User: How can a small helical protein grip a site where arginines and lysines sit among aromatic rings and polar groups? The target is an RNA 2',3'-cyclic phosphodiesterase from Halanaerobiaceae, possibly just one domain of it, and the binder has 66 residues.

Target sequence: MMRLFIAIKLPALLRDNLCRQLDILKKEINAGLKWVKKDHYHITLRFLGEVKGDKIFDIKKAIDIVAQGTAIAPLLFKGSGAFPYPDNPKIFYLGVDKGEDYLKIIHYKLEDELVKIGFKREDRSYTPHITLARSRRNTDMKRLSRDIKELMNKEFFVGEMVLEKISLIKSELKSDGPVYQDIYSVSL

Starting binder: MELTPEQKAERAEKRLLEAIEEAEATISREDAEILDGRWDDFVEHHGIENVEEQADKLIEEVEALR

Advisor: It has to balance charge pairing, hydrogen bonding and shape, since charged groups give up favorable contacts with water on entering an interface. All structures and binding changes here come from computation, with no measurement to confirm them.

User: What does E44R, in the binder's second helix, do?

Advisor: It is predicted to impair binding. The glutamate lies against the target's F83, I91 and H129, hydrogen bonds to H129 and T131, and forms a salt bridge with R134. Arginine cannot be placed reliably, but a positive charge beside R134 is a plausible problem. The starting design remains the current lead.

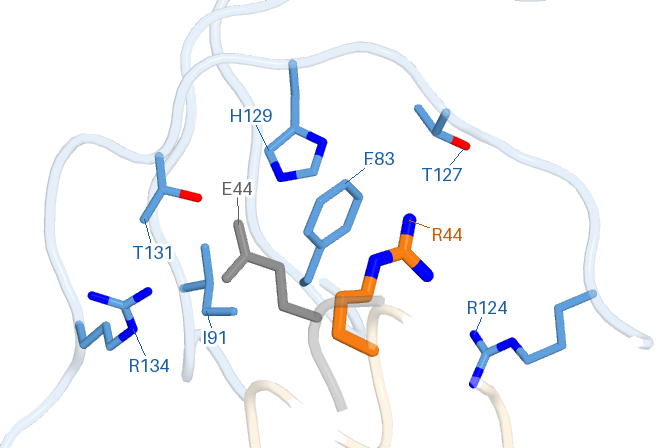
E44R, with the old side chain gray and the new one orange, among target residues in blue, including H129, T131 and R134. These views use one predicted model apiece and draw its polar contacts as dashes; some don't hold up in repeat predictions, and the text doesn't count them.

User: And E33D, earlier in that helix?

Advisor: Predicted binding is essentially unchanged. Both acids touch the target's S175, and the shorter aspartate adds a salt bridge to R137, while the backbone of binder E44 gains a hydrogen bond to target R124. These additions bring no clear benefit, and the replacement is not kept.

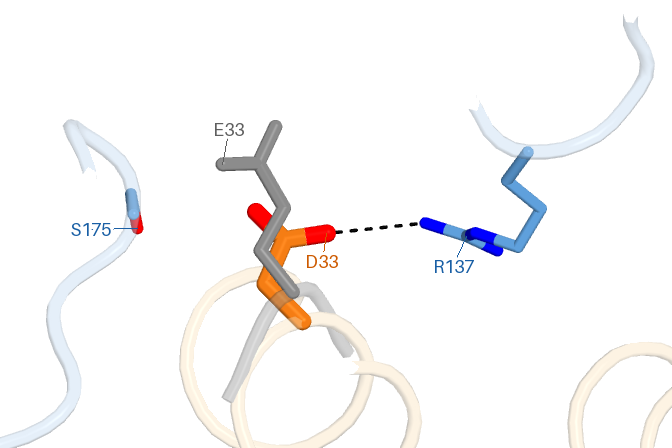
E33D beside target R137 and S175.

User: What about E44Y?

Advisor: This step is predicted to impair binding and is dropped. The tyrosine's position is uncertain. It is bulkier than glutamate and uncharged, so it probably cannot reproduce the network with target H129, T131 and R134.

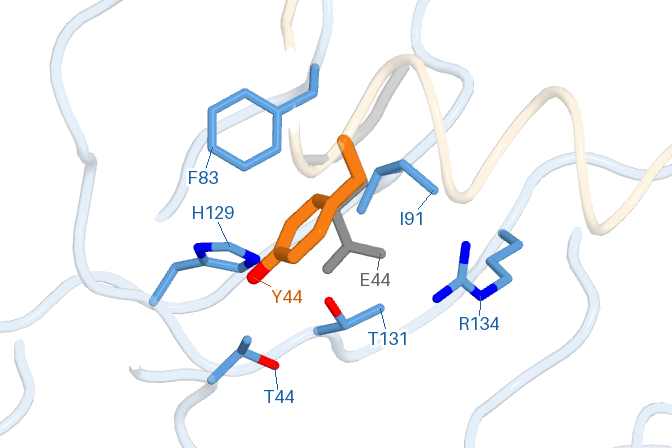
E44Y, laid onto the earlier design's pose, near target F83, H129, T131 and R134.

User: How does E10S fare in the first helix?

Advisor: The prediction shows no real change, so the current lead stays. Glutamate hydrogen bonds to the target's Y85, while serine's placement is unresolved. That bond may contribute little.

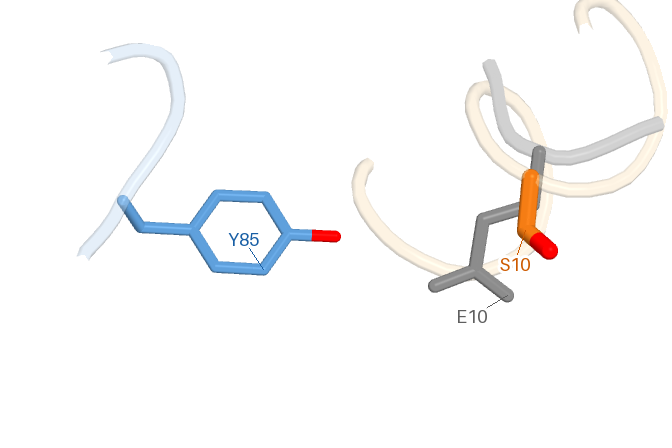
E10S near target Y85.

User: Next door, what does A9Y do?

Advisor: It is predicted to improve binding greatly, and becomes part of the current lead. Alanine has no consistent contact with the target, whereas tyrosine rests against P84 and Y85 in a target loop. Aromatic rings sit well against proline and other rings, so newly buried surface is the likely benefit, even though binder E13 stops leaning on target K90.

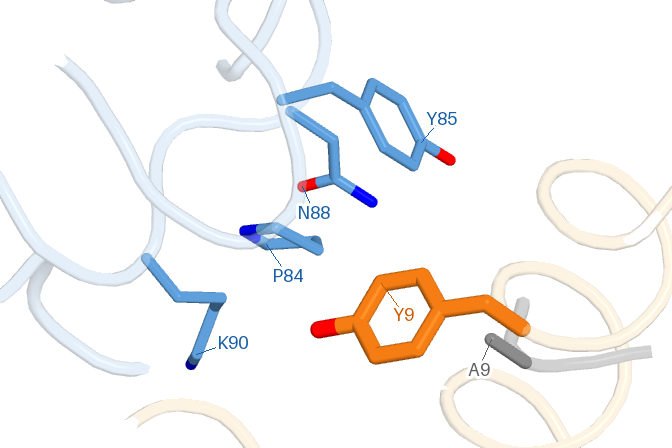
A9Y with target P84, Y85, N88 and K90.

User: How about D36Y, in the second helix?

Advisor: Here tyrosine is predicted to impair binding, and it is not retained. In the current lead, the aspartate forms salt bridges with target K34 and K90 and touches R137. Tyrosine keeps the R137 contact but offers the lysines only a hydrogen bond to K90. Binder D41 gains a salt bridge to target R134, apparently too little to offset losing an acid in this positive patch.

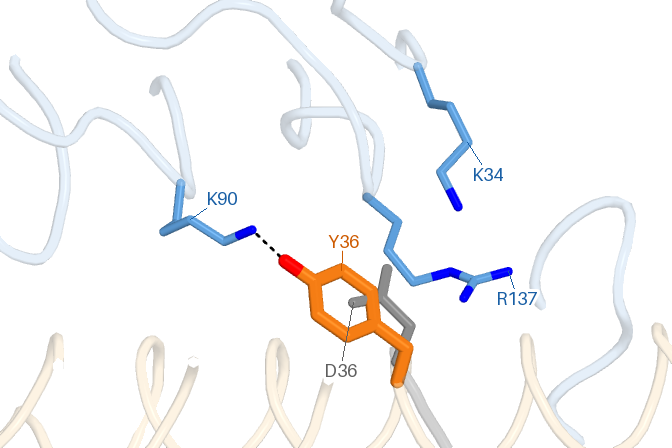
D36Y among target K34, K90 and R137.

User: What happens with E33Q?

Advisor: The amide is predicted to impair binding, so glutamate stays. In the current lead, E33 pairs with target R137 and touches S175. Glutamine only grazes S175, and binder D36 loses its contact with R137 too. Since the two side chains are similar in size, the missing charge is the likely cause.

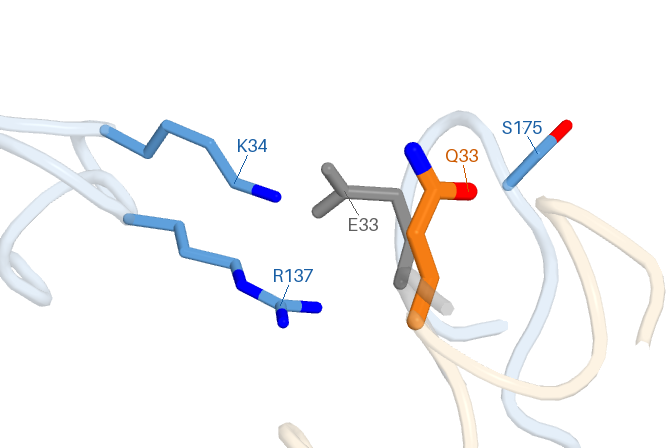
E33Q near target K34, R137 and S175.

User: And H45Y, late in the second helix?

Advisor: Binding is predicted to stay about the same. Both rings lie against the target's T44 and F47, and tyrosine adds a hydrogen bond to T44. Elsewhere, binder Y9 reaches target N88, binder V43 meets target F83, and binder R38 no longer crowds the similarly charged target R3. None of this yields a clear gain, and histidine is kept.

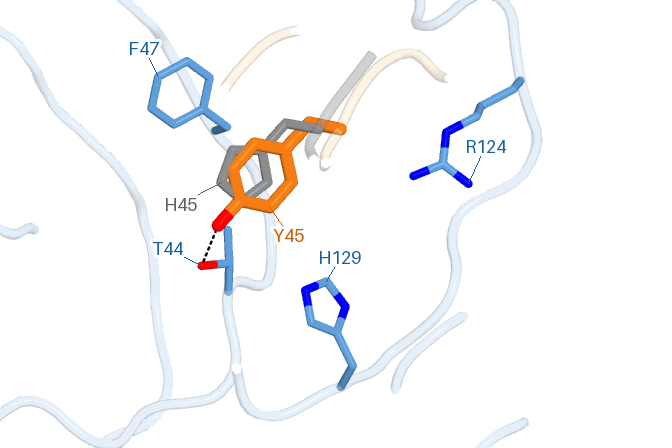
H45Y with target T44, F47, R124 and H129.

User: What about H45K?

Advisor: Lysine is predicted to impair binding severely and is discarded. Its position is unclear, but comparison with histidine and tyrosine suggests that target T44 and F47 suit a flat ring better than a flexible chain carrying a positive charge.

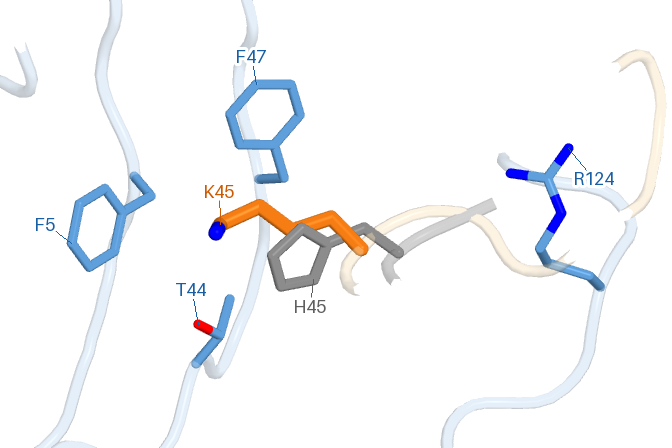
H45K near target F5, T44, F47 and R124.

User: What does A32G do in the second helix?

Advisor: It is predicted to impair binding, so alanine remains. Both residues merely brush target R137, and the contacts do not explain the result. Glycine's flexibility may make the helix less stable.

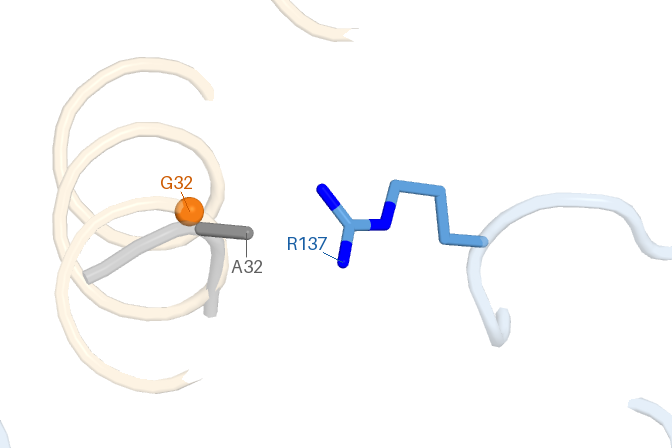
A32G beside target R137.

User: How does E44K turn out?

Advisor: It is predicted to impair binding sharply, leaving the current lead in place. No dependable placement emerges for lysine. Like arginine, it cannot pair with target R134, and it cannot accept hydrogen bonds from H129 or T131 as a carboxylate can.

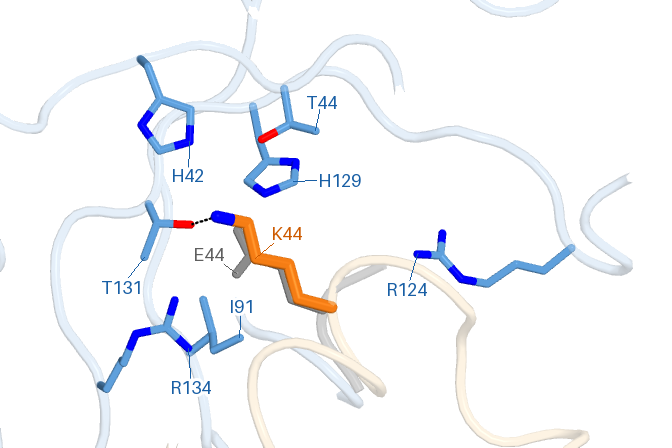
E44K with target I91, H129, T131 and R134.

User: And G47A, in the loop after the second helix?

Advisor: There is no appreciable change in predicted binding. Glycine skims target R124, while alanine touches D123 and makes a backbone hydrogen bond to it. Gains elsewhere, such as binder D40 meeting target I91, come with losses, including binder E13's salt bridge to K90 and binder H46's hydrogen bond to E122. These may cancel, and glycine stays.

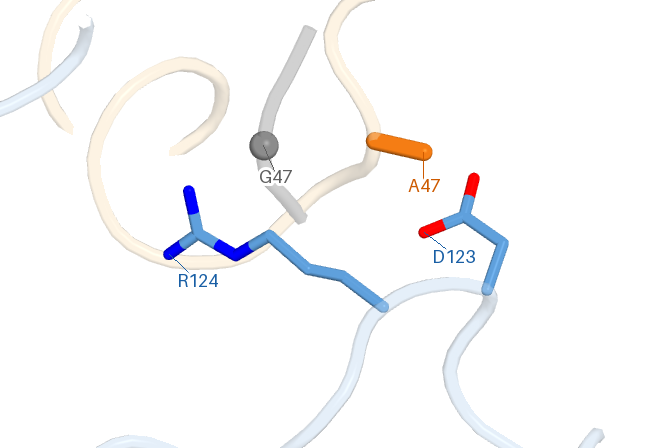
G47A beside target D123 and R124.

User: What does E33D do now that the binder carries Y9?

Advisor: This time it is predicted to improve binding, and it joins the current lead. Aspartate preserves the salt bridge to target R137 and the contact with S175, and adds a hydrogen bond to S175. Binder R38 also settles against target L173, and binder V43 against target F83. The shorter acid may seat the helix better. The same replacement was neutral earlier, without that S175 bond, so its value seems to depend on the surrounding design.

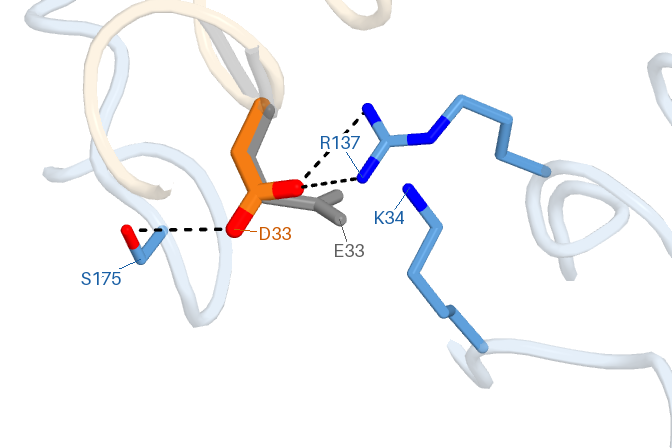
E33D with target K34, R137 and S175.

User: What about R29D, a turn earlier in the helix?

Advisor: The charge reversal is predicted to impair binding and is set aside. Arginine has only a glancing contact with target S175, and aspartate an equally faint one with R137. Binder H46 gains a backbone hydrogen bond to R124, but binder L17, D36 and D40 lose their respective contacts with target R137, K34 and R134. The cost may therefore be indirect.

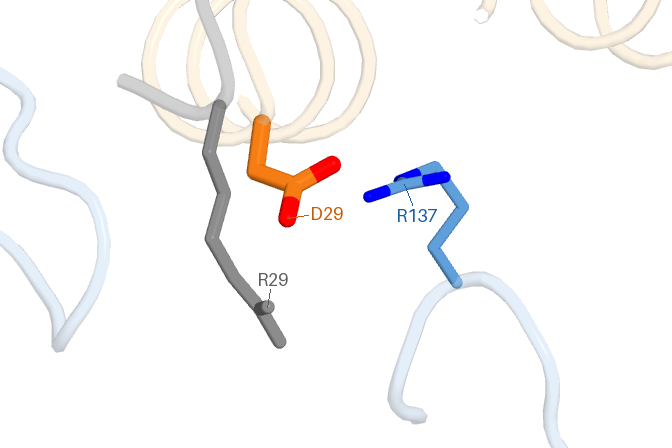
R29D near target R137.

User: And E6Q, in the first helix?

Advisor: Predicted binding holds steady, and the current lead is unchanged. Glutamine still lies against target Y85, though the backbone hydrogen bond to it disappears. Neither that bond nor the charge seems essential.

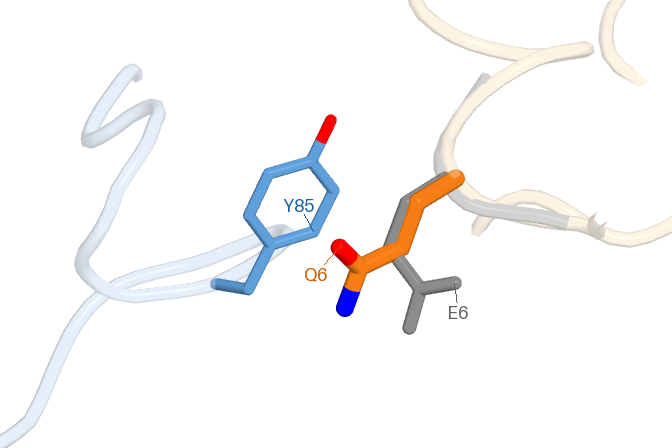
E6Q beside target Y85.

User: How does E44Y fare in the current lead?

Advisor: It is predicted to impair binding heavily, more than before, and glutamate is retained. E44 here has its contacts with target F83, I91, H129, T131 and R134, plus a backbone hydrogen bond to R124. Tyrosine again has no well-defined position. Together with arginine and lysine, it points to a need for glutamate's size and negative charge.

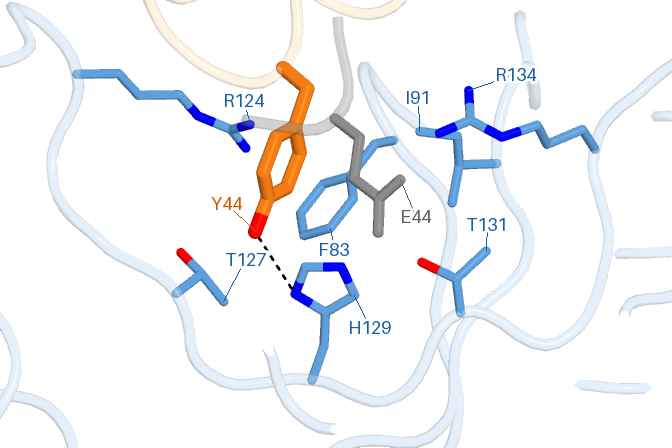
E44Y among target F83, I91, R124, H129, T131 and R134.

User: What does D40A do, a turn before E44?

Advisor: Alanine is predicted to improve binding and enters the current lead. Aspartate forms a salt bridge with target K90 and touches R134, while alanine simply rests against K90. Binder I34 gains contact with target K174, although binder D36 loses its bridge to target K34 and binder R29 approaches the positive R137. The contacts alone do not explain the gain. Since D36 also pairs with K90, the acid at position 40 may cost more to strip of water than it repays.

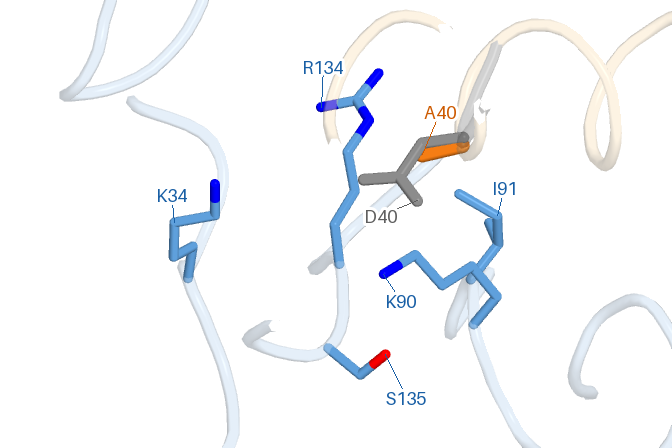
D40A with target K34, K90, I91, R134 and S135.

User: Which design is best overall?

Advisor: The one carrying A9Y+E33D+D40A. It is predicted to improve binding greatly over the start, and its modelled interface is a confident one.

Final binder: MELTPEQKYERAEKRLLEAIEEAEATISREDADILDGRWADFVEHHGIENVEEQADKLIEEVEALR

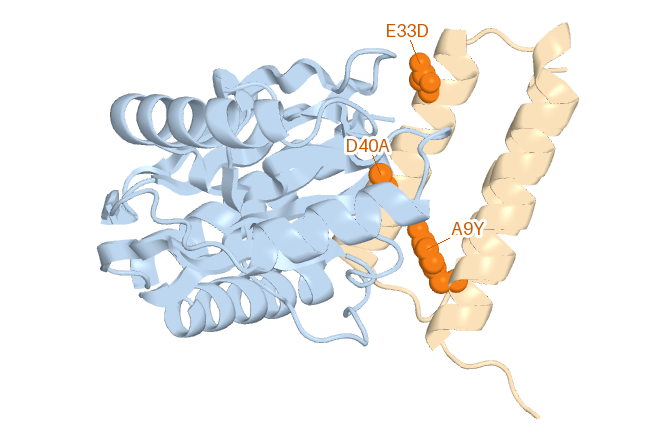
The whole final complex, with the target pale blue, the binder pale orange and side chains that differ from the start as orange spheres.

User: So what does this target want from a binder?

Advisor: The predictions favor glutamate at binder position 44, engaging target H129, T131 and R134, and a ring at 45, histidine or tyrosine, against target T44 and F47. Tyrosine at binder position 9, covering target P84 and Y85, brings the largest predicted gain.

Acids are favored at particular spots: binder position 33, preferably aspartate once Y9 is present, facing target R137 and S175, and aspartate at 36, facing target K90. At binder position 40, a small neutral alanine is preferred. Binder positions 6, 10 and 47 tolerate the replacements tried.

The predictions argue against positive or aromatic side chains at binder position 44, lysine at 45, removing the charge at 33 or 36, and glycine at 32. They also disfavor aspartate at 29, so the site's many positive residues are no reason to add acids everywhere.